The target was a bacterial arsenate reductase: MTATHCATIYHNPRCGTSRTTLQALQDAGYAPTIIEYLKTPPTRAELASLIAQAGLSVREAVRAKEALYQELKLDDPQVSDDALLDAMIAHPILINRPFVVTGKGVRLCRPADLVKEIL

The starting antibody Fv, numbered sequentially along each chain, was: VH: QVQLVQSGAEVKKPGSSVKVSCKASGGTDDDWVSHWVRQAPGQGLEWMGIIIAFEGTAYYNQRFKGRVTITADESTSTAYMELSSLRSEDTAVYYCARLVKDESTGRYYDVWGQGTLVTVSS VL: DIVMTQTPLSLSVTPGQPASISCRSSQSFLYFRGNKDLHWYLQKPGQSPQLLIYEVSNRDSGVPDRFSGSGSGTDFTLKISRVEAEDVGVYYCMQDGLLQRTFGQGTKLEIK

Here is the predicted structure of the unmutated complex.
């Protein structure tokens, strides 16, 4: 009998890294809760907690590849952590992905094989 | 090199609607935003709004107050602008524009469509 | 509403002579961003607008060094050190902030 492990993935199904990470969780015997964060975004407090538990700065959690990142001029180093959090909450596409939560911790799985650190 | 290709010129009657398309080619299917700007004959540039493609959120110039709707089809990399309740003063060239990343330099640059003439005649 | 005011609205310049175009915003909006919100566009006859200067003073790729931008706060200037025939067209300043864009009225540059 295969043990089922609890996990949560903040998933974007159009993102290759997010799909690969989800598959790796399933291959490892997890039945993850899948949160499509573009439809069901985290609260500001939840996002701040994910970032802190992942050991990231707020800026590292922002997806700089987005055209919106440039449109909002978020690349300016004078932009505060609070302003970056506010931007991600206002525009969830700016949240980098995928965040994964297991009993062993939180990672931003970019690249996808970082998920192995919390299996 | 990304190119933006817009739909062809249109002639419309007052009170009708027009929908202009703007398709990106020569680029990747990365996330994008698209601006819309119009220019009446002999006049300056007037910003109309922006669409954030994968989010689906649009923001509009208040001067158009509910007459403009901007949408996106992510699968075809196409933006649309629809202007309703047309008046003669809506006669203009309508442009789309996108901020595009140059992968070789990492810099962002503007790309503009060729423009679409919409003529509203009574 | 932010208003961008350009002066002059029309310029007629002898080839080889300098030109200067002013842009004034109705509000200061560059307080934390170090003037990142102000840009200049050129629309040559029969063409779409094209970016000329971004973030006050940075020339876009391929723009000759005779073009320069400066300014801060609410007052900005585009200068052409030596006007050439290919410089004819309409020049627009543009501010982009909070996902919105506002253009000045345009300055038409002609050769005498």

All structures and binding effects here were computed rather than measured, and may be mistaken.

## Step 1: light Asp96

The first substitution changed light-chain aspartate 96 to serine. The aspartate had formed a salt bridge with target Lys73. Judged against the parent, the best design so far, the variant's predicted hold on the target was looser. It could not be placed reliably on the target, but a neutral hydroxyl probably made a poor replacement for the charge opposite the lysine. Asp96 stayed.

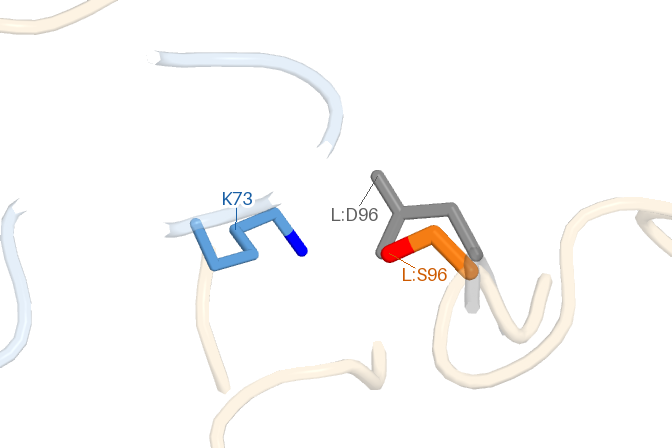
Light aspartate 96 to serine, overlaid on the parent's pose, with the old side chain gray, the new one orange and target Lys73 blue. These views use one predicted model apiece and draw its polar contacts as dashes; the text counts only contacts that most of the models share.

## Step 2: heavy Tyr108

This step changed heavy-chain tyrosine 108 to tryptophan in CDR-H3, where the tyrosine had rested against target Ala67 and Gln70. With tryptophan, the antibody was predicted to bind more avidly. The new ring kept both contacts, reached target Lys65 and Glu66, and hydrogen-bonded to Gln70. Its broader surface apparently outweighed the packing lost between heavy Asp31 and target Glu66, and between light Arg33 and target Lys73. This variant became the parent.

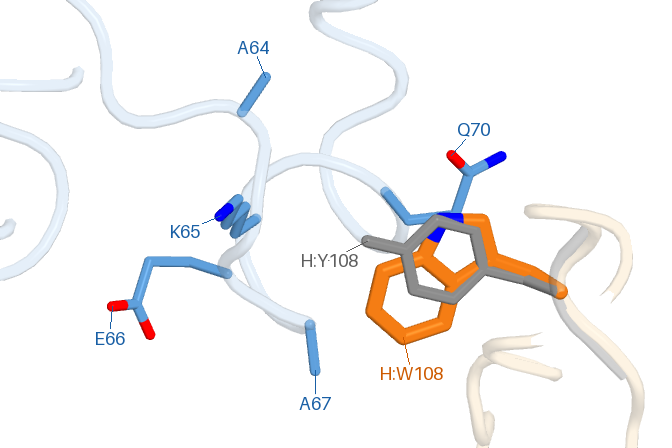
Heavy tyrosine 108 to tryptophan, beside target Lys65, Glu66, Ala67 and Gln70.

## Step 3: heavy Ile52

Next came heavy-chain isoleucine 52 to phenylalanine, at a CDR-H2 position that had touched target Leu68. Predicted recognition of the target deteriorated sharply, and no dependable binding geometry emerged. Both side chains are hydrophobic, so shape was the likelier problem: a rigid ring may not have fitted where the smaller, branched isoleucine did. The substitution was dropped.

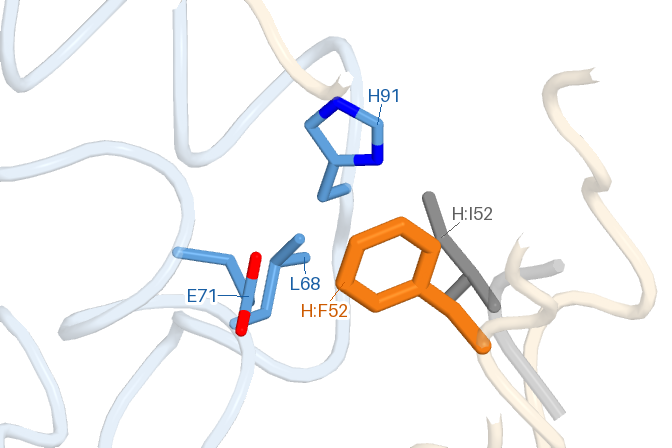
Heavy isoleucine 52 to phenylalanine, with target Leu68, Glu71 and His91.

## Step 4: light Arg33

Changing light-chain arginine 33 to lysine altered a CDR-L1 residue that only grazed target Gln78 in the parent. In the presence of lysine, modelled binding appeared essentially unaffected. The new side chain brushed target Asp76 just as lightly, suggesting that neither positive residue contributed much from this peripheral position. Arg33 was retained.

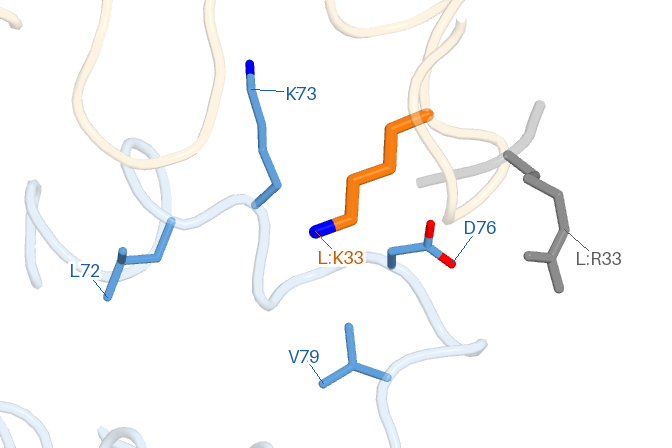
Light arginine 33 to lysine near target Lys73 and Asp76, with the parent overlaid on the variant's pose.

## Step 5: heavy His35

The substitution of heavy-chain histidine 35 to tyrosine replaced a hydrogen-bond partner of target Glu71. In the prediction, the mutant looked like a wash. Tyrosine made no lasting target contact, while heavy Ile50 came to rest against Glu71. Heavy Trp108 lost its hydrogen bond to target Gln70, and heavy Asp31 its contact with target Ile93. The new packing may have offset these losses, though that was uncertain. His35 stayed.

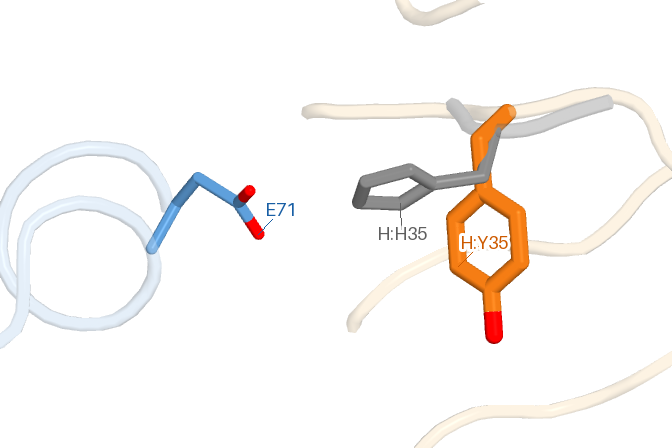
Heavy histidine 35 to tyrosine, with target Glu71.

## Step 6: light Phe29

This step changed light-chain phenylalanine 29 to leucine, at a CDR-L1 position with no persistent target contact. Compared with the parent's, the variant's computed grip was weaker. Leucine did not engage the target either, and light Arg33 regained its packing against target Lys73, so the contacts did not explain the decline. The aromatic ring may have supported the loop from within, and it was kept.

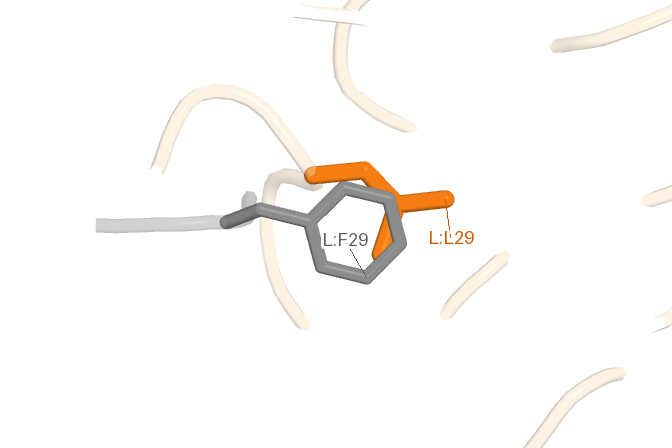
Light phenylalanine 29 to leucine, with the parent overlaid on the variant's pose and no target residue near enough to show.

## Step 7: heavy Trp108

Heavy-chain tryptophan 108 to serine came next. The tryptophan had covered target Lys65, Glu66, Ala67 and Gln70, hydrogen-bonding to the last. With serine, the antibody was expected to bind far less avidly. The small side chain scarcely reached Gln70, and renewed packing by heavy Asp31 and light Arg33 did not compensate. The order of tryptophan, tyrosine and serine suggested that this patch rewarded a broad aromatic surface. Trp108 remained.

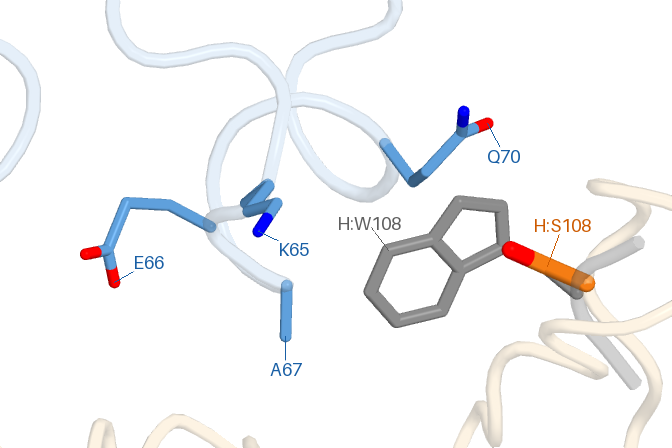
Heavy tryptophan 108 to serine, beside target Lys65, Glu66, Ala67 and Gln70.

## Step 8: heavy Glu55

In CDR-H2, heavy-chain glutamate 55 to histidine replaced a residue that had lain against target His91 and hydrogen-bonded to it. Computed recognition fell steeply. The variant had no trustworthy placement, leaving its contacts unknown. A flexible, negatively charged hydrogen-bond acceptor plausibly suited the target's histidine better than a second, mostly neutral imidazole ring did. The parent was unchanged.

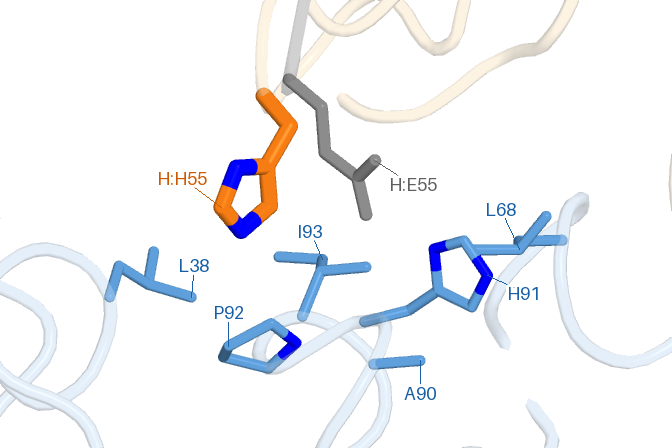
Heavy glutamate 55 to histidine, with target Ala90, His91, Pro92 and Ile93.

## Step 9: light Arg101

Light-chain arginine 101 to glutamate reversed a charge in CDR-L3, where the arginine had formed a salt bridge with target Glu71. With glutamate present, predicted binding appeared diminished. Two negative groups now faced each other, so repulsion had probably replaced attraction. Light Glu55 also came close to the similarly charged target Asp75, and heavy Trp108 lost its hydrogen bond to target Gln70. Arg101 was kept.

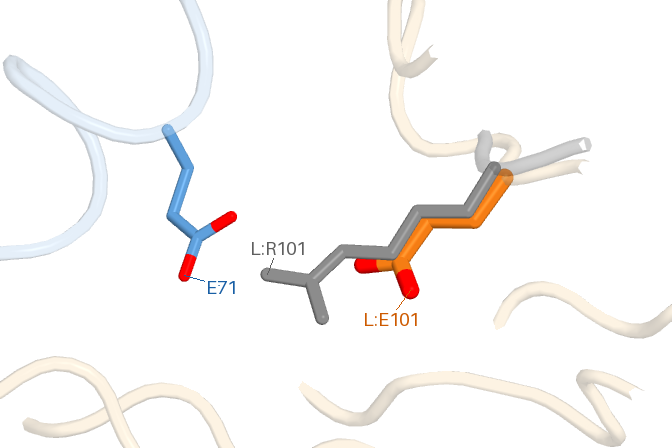
Light arginine 101 to glutamate, opposite target Glu71.

## Step 10: heavy Phe54

This step changed heavy-chain phenylalanine 54 to tryptophan, enlarging a CDR-H2 ring that had leaned on target Arg14 and Leu38. The mutant looked about level with the parent in predicted binding. Tryptophan still touched Arg14 but traded Leu38 for target Ile93. Exchanging one hydrophobic contact for another seemingly brought no net benefit, and Phe54 stayed.

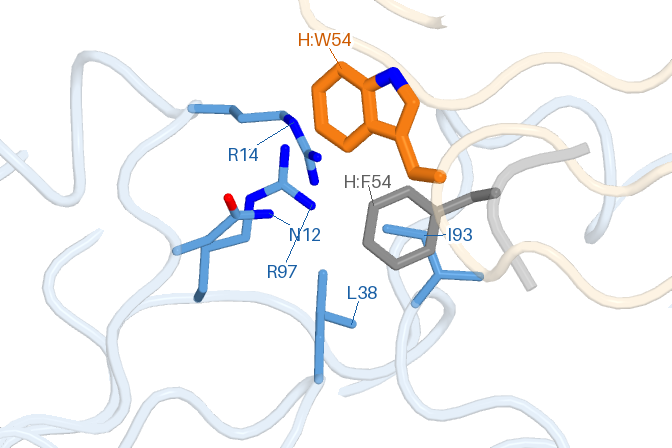
Heavy phenylalanine 54 to tryptophan, among target Arg14, Leu38 and Ile93.

## Step 11: heavy Val33

Heavy-chain valine 33 to lysine altered a CDR-H1 residue nestled against target Leu68 and Glu71. Judged against the parent, the variant's modelled hold was far looser, and its position on the target could not be settled. Although lysine might in principle have paired with Glu71, a long, charged side chain was probably hard to accommodate where compact valine met the helix. Val33 was retained.

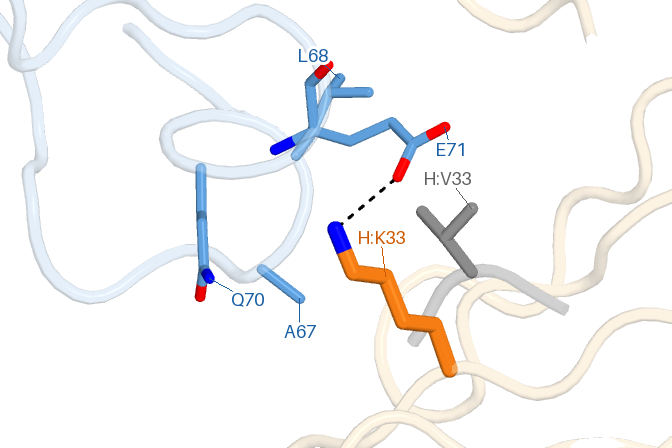
Heavy valine 33 to lysine, with target Ala67, Leu68, Gln70 and Glu71.

## Step 12: heavy Glu55

Heavy-chain glutamate 55 to aspartate kept the charge but shortened the side chain that had both packed against and hydrogen-bonded to target His91. With aspartate, the antibody was predicted to bind less avidly. The hydrogen bond survived, but the packing did not. Taken with the larger decline for histidine, this suggested that both the acidic group and the length of glutamate mattered. Glu55 remained.

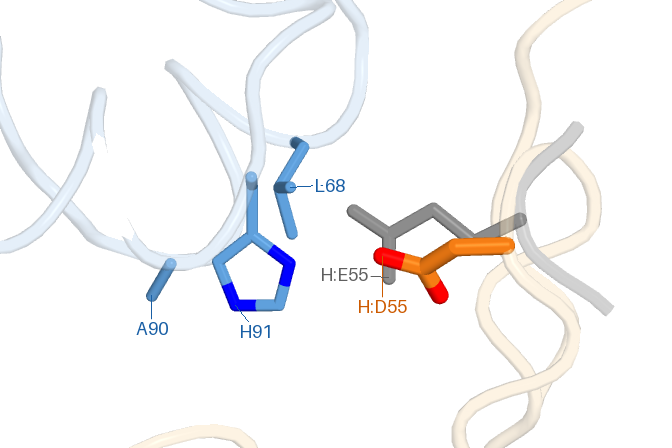
Heavy glutamate 55 to aspartate, near target Leu68, Ala90 and His91.

## Step 13: heavy Lys101

In CDR-H3, heavy-chain lysine 101 to leucine replaced a residue that had made no consistent contact with the target. Predicted recognition improved. Leucine settled against target Lys65, which also formed a salt bridge with heavy Glu103. Removing a positive charge may have eased the approach of Lys65 while giving its hydrocarbon stem a nonpolar neighbor. This variant, which still carried Trp108, became the parent.

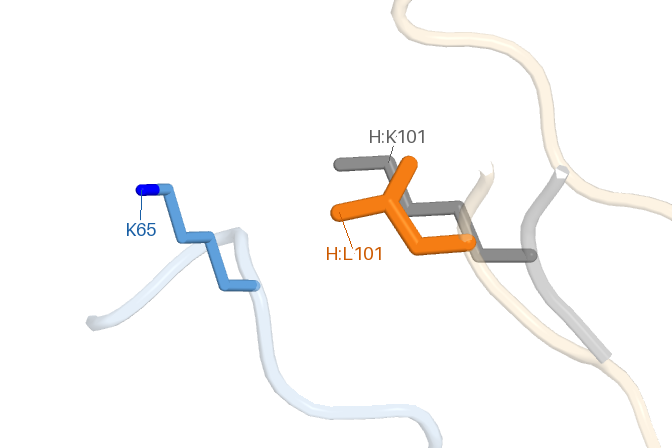
Heavy lysine 101 to leucine, beside target Lys65.

## Step 14: heavy Glu103

Heavy-chain glutamate 103 to aspartate shortened the residue that had formed that salt bridge with target Lys65. In the presence of aspartate, computed binding appeared much the same. The shorter side chain no longer held a target contact, which implied that the bridge was worth little, as is often true of ion pairs exposed to water. The parent kept Glu103.

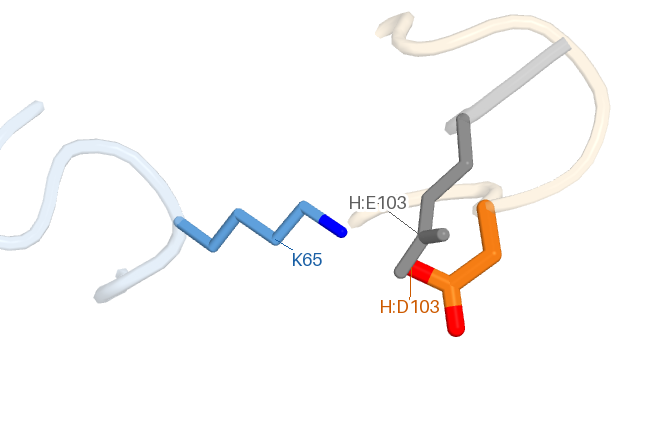
Heavy glutamate 103 to aspartate, with target Lys65.

## Step 15: heavy Asp31

This step changed heavy-chain aspartate 31 to serine in CDR-H1. The aspartate had touched target Ile93 and sat near the negative charge of target Glu66. In the prediction, the mutant looked like an improvement. Serine kept the Ile93 contact and hydrogen-bonded to Glu66, probably turning a repulsion into an attraction. The bridge between heavy Glu103 and target Lys65 disappeared, again suggesting it was dispensable. Ser31 was carried forward.

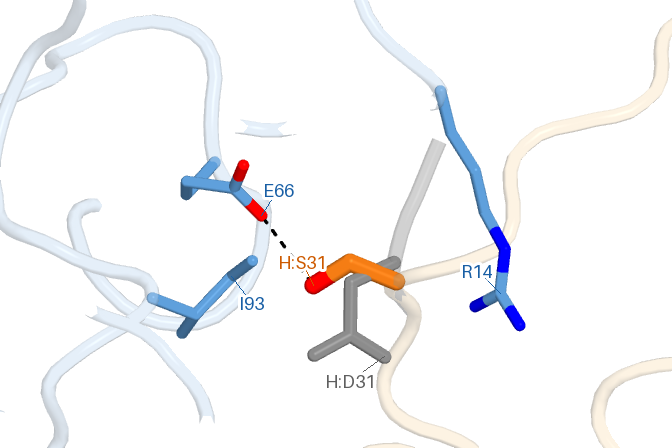
Heavy aspartate 31 to serine, with target Arg14, Glu66 and Ile93.

## What the predictions favored

The best design combined three heavy-chain substitutions: aspartate 31 to serine, lysine 101 to leucine and tyrosine 108 to tryptophan. It had a confidently modelled interface and ranked far above the start in predicted binding.

Its sequence was: VH: QVQLVQSGAEVKKPGSSVKVSCKASGGTDDSWVSHWVRQAPGQGLEWMGIIIAFEGTAYYNQRFKGRVTITADESTSTAYMELSSLRSEDTAVYYCARLVLDESTGRWYDVWGQGTLVTVSS VL: DIVMTQTPLSLSVTPGQPASISCRSSQSFLYFRGNKDLHWYLQKPGQSPQLLIYEVSNRDSGVPDRFSGSGSGTDFTLKISRVEAEDVGVYYCMQDGLLQRTFGQGTKLEIK

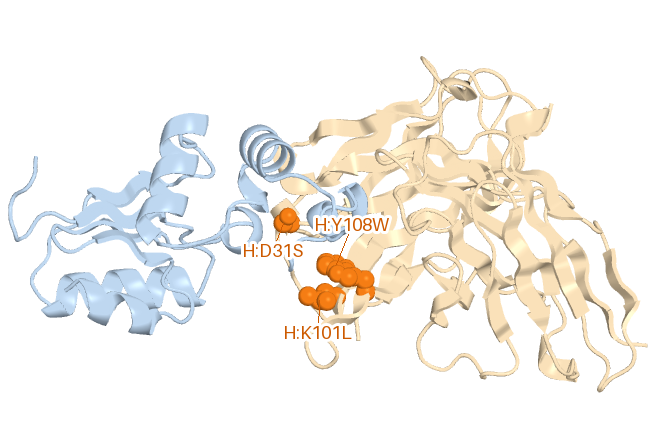
The whole final complex, with the target pale blue, the antibody pale orange and the side chains that differ from the start as orange spheres.

The predicted interface centered on the target's stretch from Lys65 to Lys73. There the predictions favored a broad aromatic ring at heavy 108, nonpolar leucine at heavy 101, and a small, neutral hydrogen-bond donor at heavy 31, facing target Glu66. Around target Leu68, they preferred the compact, branched heavy Val33 and Ile52. They also favored complementary charges, with light Arg101 opposite target Glu71 and light Asp96 opposite target Lys73. Beyond that stretch, target His91 was best served by glutamate at heavy 55.

The predictions argued against a bulky ring at heavy 52, a long charged residue at heavy 33, a small one at heavy 108, and a shorter acid or histidine at heavy 55. They also penalized breaking the salt bridges of light Asp96 and Arg101, and replacing light Phe29 with leucine even though it made no direct contact. Heavy 35, 54 and 103 and light 33 each tolerated the one substitution tried, without a predicted gain.